The binder covered a patch of the target made of a strand, the loop leading into it and the helices on either side, one of them near the end of the chain. The target was a peptidase S9 prolyl oligopeptidase catalytic domain-containing protein from Ktedonobacter sp., and the design was a 79-residue minibinder. All structures and binding changes here were computed, not measured in the lab.

Target sequence: MVTSNGGYLTAWAVTQTTRFKAAVMGAGISDWHNMHAQTNIANADILLLNADPLENPEVYHEHSPITYARRVTTPTLILHGENDPAVPVAQAYAFYRALRERNVPVELVVYPREGHGLSEQAHVLDCDERLMRWLERYL

Starting binder: MTKKELLKFLRDFFKGTVSQEAYDAAIESMEKSNDKGGEFIKLLIKIYRKAVEENPNDPAAIRRAMLDALRNVAVPADN

Computed backbone of the complex, before any changes:
Amino acid sequence: MVTSNGGYLTAWAVTQTTRFKAAVMGAGISDWHNMHAQTNIANADILLLNADPLENPEVYHEHSPITYARRVTTPTLILHGENDPAVPVAQAYAFYRALRERNVPVELVVYPREGHGLSEQAHVLDCDERLMRWLERYL
Amino acid sequence: MTKKELLKFLRDFFKGTVSQEAYDAAIESMEKSNDKGGEFIKLLIKIYRKAVEENPNDPAAIRRAMLDALRNVAVPADN
Repeated sequence: MVTSNGGYLTAWAVTQTTRFKAAVMGAGISDWHNMHAQTNIANADILLLNADPLENPEVYHEHSPITYARRVTTPTLILHGENDPAVPVAQAYAFYRALRERNVPVELVVYPREGHGLSEQAHVLDCDERLMRWLERYL
Repeated sequence: MTKKELLKFLRDFFKGTVSQEAYDAAIESMEKSNDKGGEFIKLLIKIYRKAVEENPNDPAAIRRAMLDALRNVAVPADN
């Protein structure tokens, strides 16, 4: 069974190798410690990591993309809903800041009023256009 | 097919000015050519096939599914 956590996997991928020329990270997890503290999905991290943040802090550290941000070279577009209760927007802010500090080409787009996913047509159209522009710029 | 041509073709498909039949034919042609084309082409073929499988005979849903999939991608370099 494939995990449904696509944004986390994108963030993970760009931290683990430089073989990618462009990436888009939508509603992604970058820091499991803060994810545990802020998500409305109780114990999702405990089940996914098979760990506890107080008993196994090293597992959370080791599986968080932000731990390896210094390795990233891939231009990354970050998209997130302001009010995402499942993957809090702080996850996007933290990763954006980390990549900016490393001078990685990175853009952050936060959609107001949106949760986990986009529902307003204007936001969907904006997102679609930004996706295509990112690909046109870096492919 | 050049990168510029691919991106224009993709935009036209997403805008609905390229039919699903034309897009499908282009995909099939790229697969049959035994093309060592860009990694992005391979990624698009996977995304398209999954979208068609999940949304048979529904071009608008296929386009939406593909665009949604692009919200979470890492595109390999071509070498």

In the starting model, binder residues 72–76 formed a strand running along target K21–G26, while binder helices 1, 3 and 4 faced target C127–L139. Each variant added mutations to the running best, initially this starting design.

## Variant 1: F40R+L70P

F40R+L70P was expected to weaken binding greatly. Binder F40 had rested on target L135 and L139, and binder L70 on target L135. The variant could not be placed reliably, so its contacts were unknown. A charge among leucines and a proline within a helix were both plausible causes.

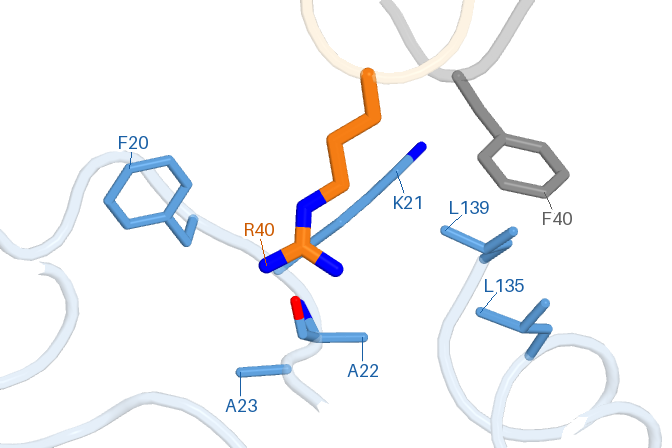
F40R laid onto the earlier design's pose near target L135 and L139, with the old side chain gray, the new one orange and target residues blue. Each close-up shows one of several predicted models, with close polar atoms joined by dashes; the description keeps to bonds found in a majority of the models.

## Variant 2: R64G+A74W

Adding R64G+A74W was predicted to make binding much weaker. Glycine removed helix 4's salt bridge to target D128. On the binder strand, tryptophan kept alanine's contact with target F20 and also reached L9, T10 and A13. The wider contact either failed to make up for the lost bridge or itself crowded the site.

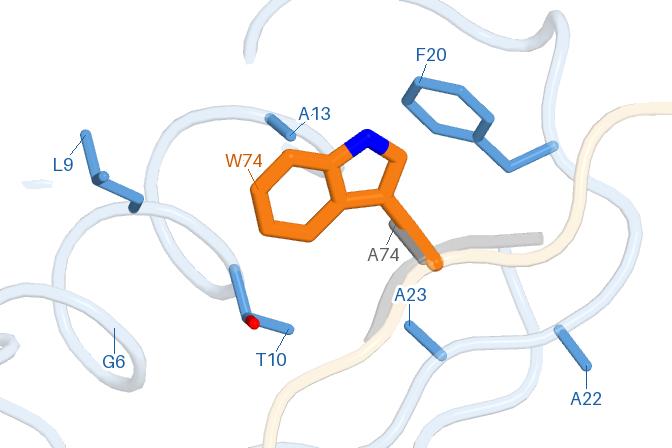
A74W with target L9, T10, A13 and F20.

## Variant 3: R64F+L70A

Carrying R64F+L70A, the binder fell far behind the running best in predicted binding. Phenylalanine made no lasting contact in place of the bridge to target D128. Alanine gave up leucine's hold on target L135 and only grazed V24 and L131. Helix 4 had lost both a charge pair and hydrophobic packing, and either could have mattered.

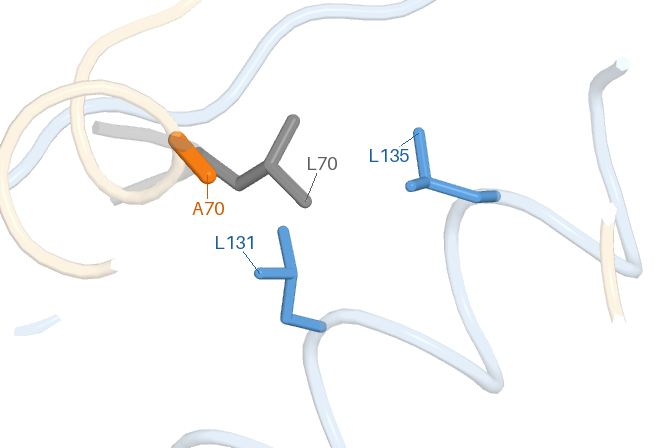
L70A with target L131 and L135.

## Variant 4: F40Y+R64Q

Here F40Y+R64Q lowered predicted binding sharply. Tyrosine in helix 3 still touched target L139 but left L135. Glutamine, polar but uncharged, did not engage target D128. The recurring losses at binder position 64 pointed to a need for positive charge, though another mutation had accompanied each one.

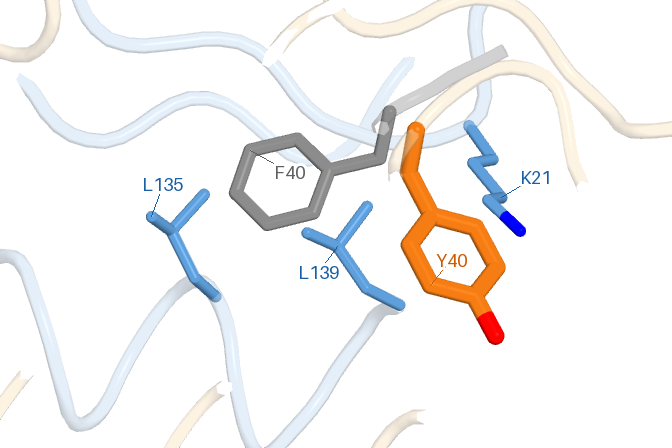
F40Y with target K21, L135 and L139.

## Variant 5: L10F+P76G

With L10F+P76G, modelled binding was likely worse than that of the running best. Phenylalanine in helix 1 met target M132 just as leucine had. At the strand's end, proline had leaned on target F20, which glycine merely brushed. Binder D78 lost its salt bridge to target K21, while binder E39 gained one to target R19. Glycine's flexibility may have loosened the tail.

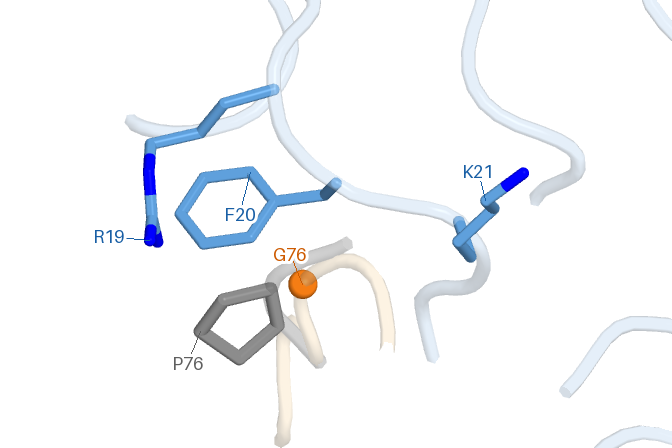
P76G with target R19, F20 and K21.

## Variant 6: D24E+N72G

D24E+N72G strengthened the predicted interaction and became the running best. Binder position 24, in helix 2, stayed off the interface. At the start of the strand, asparagine had sat against target G6 and G26 and hydrogen-bonded to the backbone of G7 and G26. With glycine there, the backbones of binder G72 and V73 bonded to target T10 instead. Dropping the side chain may have let the strand settle better, although the mutations were never tried separately.

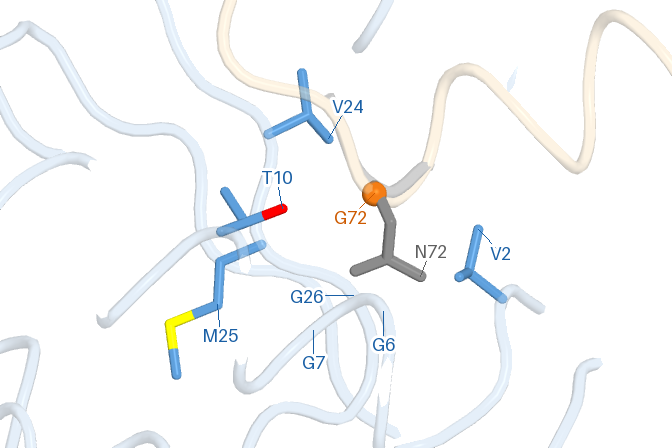
N72G with target G6, G7, T10 and G26.

## Variant 7: L7M+F14Y

L7M+F14Y was expected to weaken binding. In helix 1, methionine kept leucine's contacts with target L135 and E136 and added L139. Tyrosine stayed on target M132 and added D128. Binder F40 slipped off target L135, but the contacts offered no clear explanation for the decline.

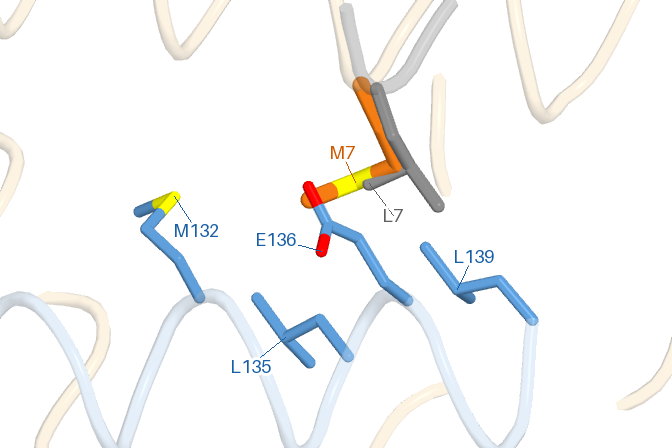
L7M with target M132, L135, E136 and L139.

## Variant 8: K3V+P76E

Adding K3V+P76E made about no difference to predicted binding, and neither was kept. Valine in helix 1 still touched target L139 but could not make lysine's hydrogen bond to its backbone. Glutamate traded proline's contact with target F20 for a salt bridge to R19. That may have offset losses in the tail, where binder A77 no longer bonded to target R19, nor binder D78 to target K21.

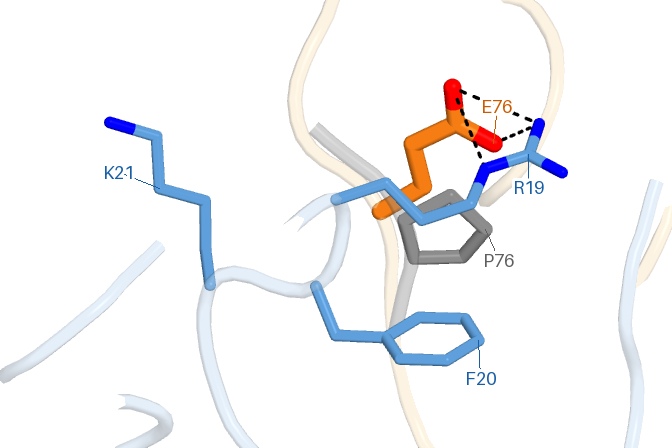
P76E with target R19, F20 and K21.

## Variant 9: R64D+L67F

Carrying R64D+L67F, the binder was severely impaired in modelled binding. Aspartate lost the bridge to target D128 and put a negative charge where a positive one had paired with it. A turn further along helix 4, phenylalanine kept leucine's contact with target D128 and added M132, evidently without rescuing the variant.

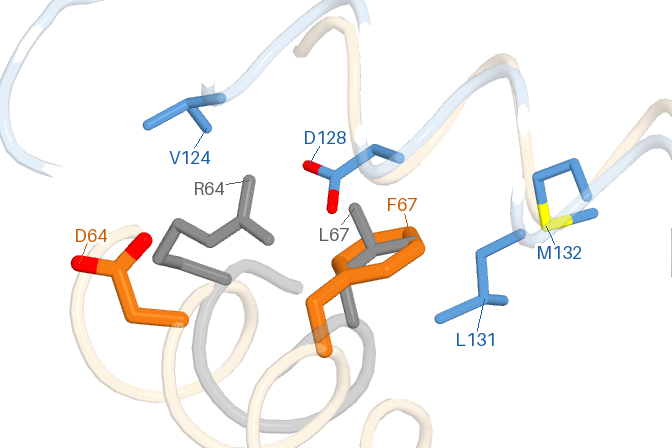
L67F and R64D with target V124, D128, L131 and M132.

## Variant 10: D68N+A74S

Here D68N+A74S lowered predicted binding. In helix 4, aspartate had only skimmed target V2, and asparagine made no consistent contact. Serine touched target F20 as alanine had. A hydroxyl may have suited that nonpolar spot poorly, but such small contact changes left the cause open.

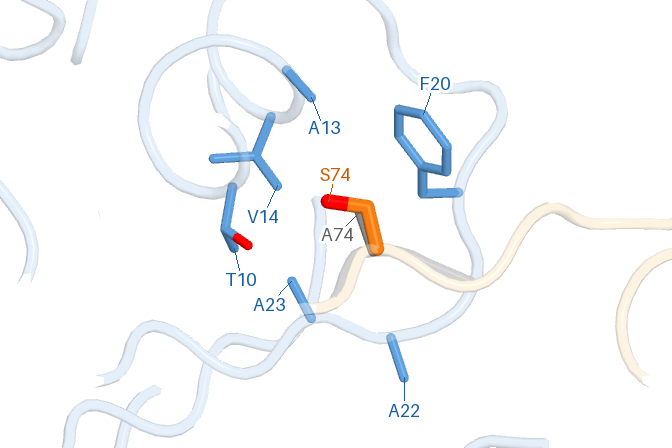
A74S with target T10, A13 and F20.

## Variant 11: V73E+A77T

With V73E+A77T, predicted binding was likely far worse than that of the running best. Glutamate kept the strand's backbone bonds to target T10 and V24 but lost valine's packing on V24, and a charge may have been costly in that hydrophobic setting. Threonine in the tail retained the backbone bond to target R19 and added contacts with R19, F20 and K21. Elsewhere, binder K3 left target L139 and approached the like-charged K21.

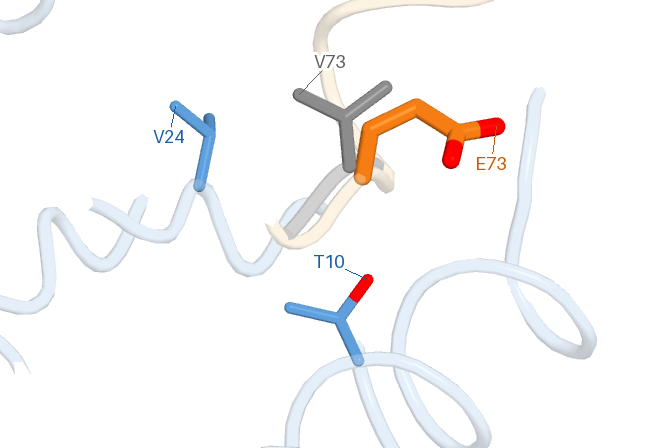
V73E with target T10 and V24.

## Variant 12: L67N+A74L

L67N+A74L greatly weakened the computed interaction. Asparagine hardly reached target D128, where leucine had rested, and binder R64 lost its bridge to that residue. Leucine at position 74 extended beyond target F20 to T10 and A13, while binder V73 lost its bond to target T10. As with tryptophan, extra bulk may have unsettled the strand, but again helix 4 had changed too.

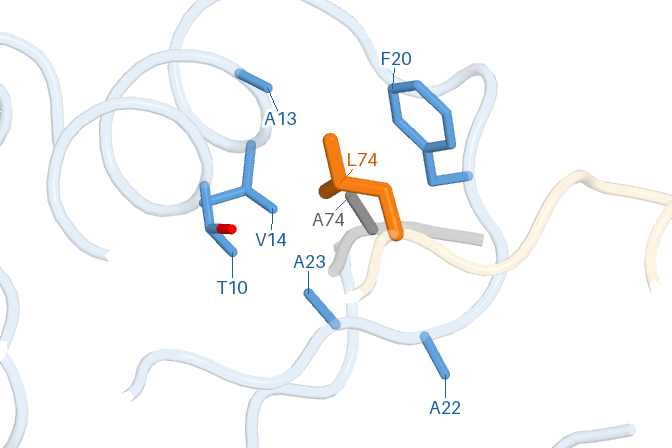
A74L with target T10, A13 and F20.

## Variant 13: R11V+A69E

R11V+A69E was expected to weaken binding considerably. Arginine in helix 1 had bridged target E129 and E136 and lain against M132, despite the like-charged R133 nearby. Valine only touched target E136. In helix 4, glutamate lost alanine's faint contact with target V2. The missing salt bridges seemed the likelier cause.

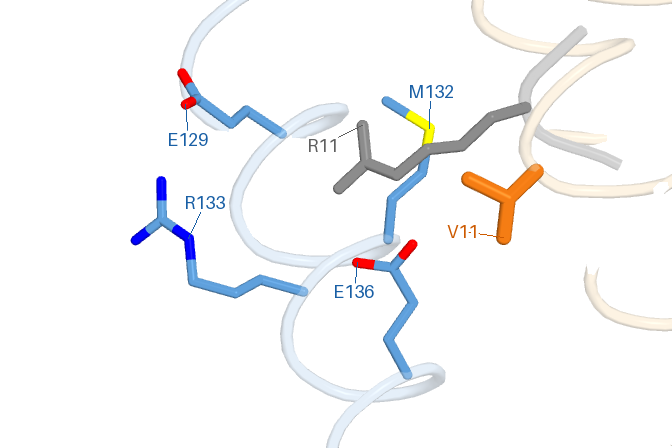
R11V with target E129, M132, R133 and E136.

## Variant 14: G37F+R71K

Adding G37F+R71K made predicted binding tighter, and both mutations joined the running best. Phenylalanine gave a previously unengaged loop position a hydrophobic contact with target L139. At the end of helix 4, arginine had touched target L118 and C127. Lysine kept the backbone bond to target G26, lay against L79, C127, D128 and L131, and formed a salt bridge with D128. Binder D68 also gained a bond to the backbone of target M1. Either mutation could have driven the gain, which came despite some lost packing, including that of binder V73 on target V24.

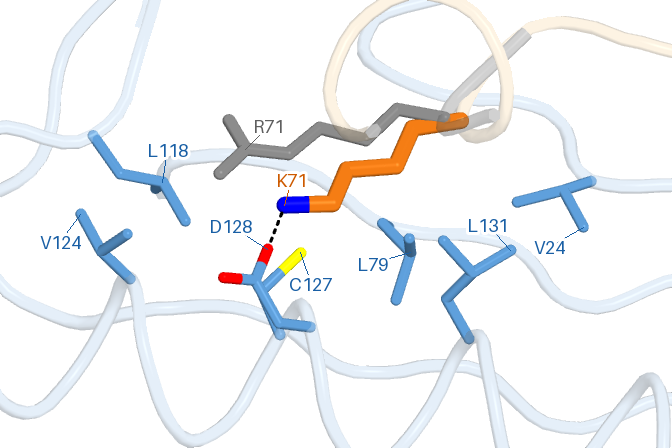
R71K with target L79, L118, C127, D128 and L131.

## Variant 15: L7V+V75W

Carrying L7V+V75W, the binder was essentially unchanged in predicted binding, and the pair was not retained. The shorter valine at position 7 held target L135 and E136 but lost L139. Tryptophan preserved the strand's backbone bonds to target K21 and A22 and spread over A22, V24, W134, L135 and L139. Lost hydrogen bonds from binder K3 and D68 may have cancelled any benefit.

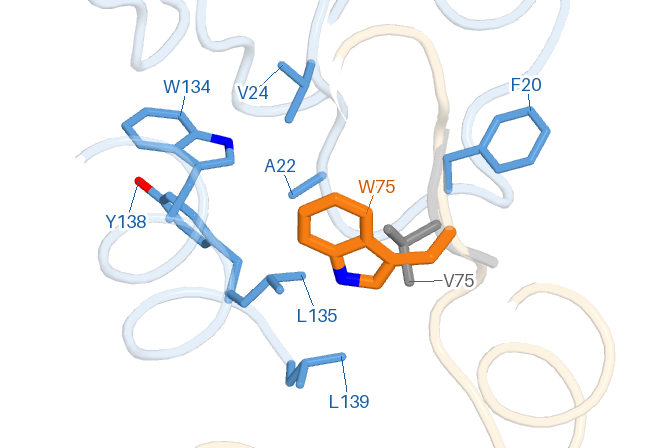
V75W with target A22, V24, W134, L135 and L139.

## Variant 16: L7F+F37M

Here L7F+F37M kept modelled binding about steady, so the running best stood. Phenylalanine at position 7 stayed on target L135 and E136 and exchanged L139 for M132. Methionine took over the loop's contact with target L139, while binder K3 lost its hold there. Both positions appeared to accept more than one hydrophobic shape.

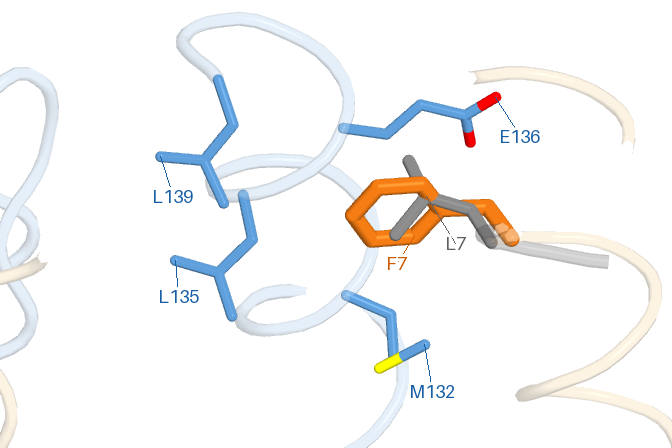
L7F with target M132, L135, E136 and L139.

## Variant 17: K3L+F40L

With K3L+F40L, predicted binding was likely much worse than that of the running best. Leucine at position 3 touched target L139 but lacked lysine's bonds to the backbone of E136 and L139. Leucine at position 40 lost phenylalanine's contact with target L139, and binder F37 came away too. Because the earlier K3V variant had been tolerated, F40L was the stronger suspect.

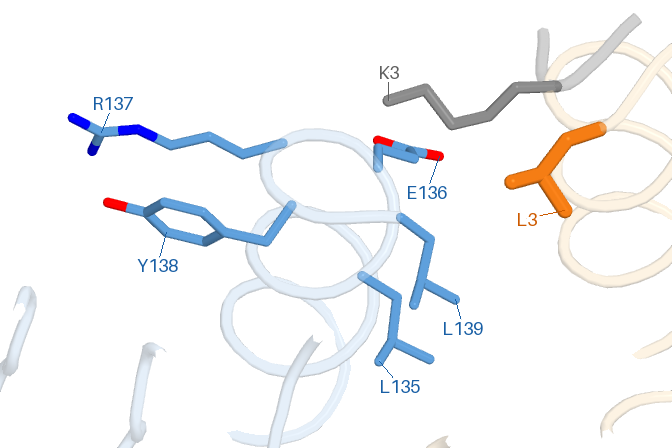
K3L with target E136 and L139.

## What the target wants from a binder

The best design overall carried D24E+G37F+R71K+N72G and was predicted to bind far better than the start, with a confidently modelled interface.

Final binder: MTKKELLKFLRDFFKGTVSQEAYEAAIESMEKSNDKFGEFIKLLIKIYRKAVEENPNDPAAIRRAMLDALKGVAVPADN

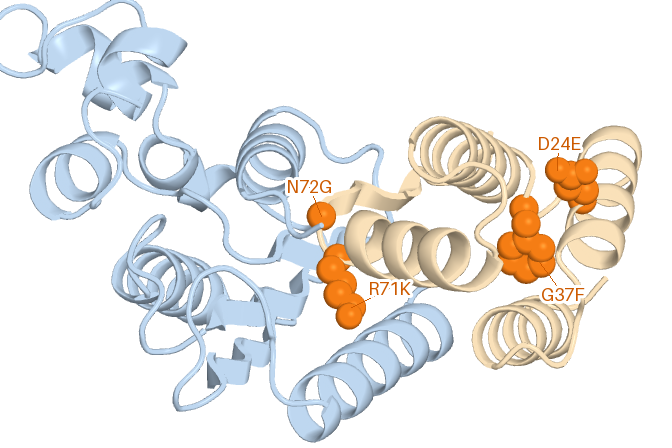
The final complex, with the target pale blue, the binder pale orange and side chains that differ from the start as orange spheres.

Since mutations always came in pairs, preferences at single positions remained inferences. The predictions favored a binder strand pairing its backbone with target K21, A22 and V24, with glycine at binder position 72, uncharged valine at 73 and small, nonpolar alanine at 74. Position 75 had room for tryptophan, and 76 tolerated glutamate near target R19.

They also favored positive charges facing the target's acidic helix: binder R11 against target E129 and E136, and binder R64 and K71 against target D128. Around these, hydrophobic side chains worked best, with binder F37 and F40 on target L139, binder L70 on target L131, binder L67 beside target D128, and binder L7 and F14 along target M132–L139.

The changes to avoid, on these predictions, were removing the charge at binder position 11 or 64, replacing F40, L67 or L70, charging position 73, and adding bulk or polarity at 74. Touching more of the target was not enough on its own to improve predicted binding.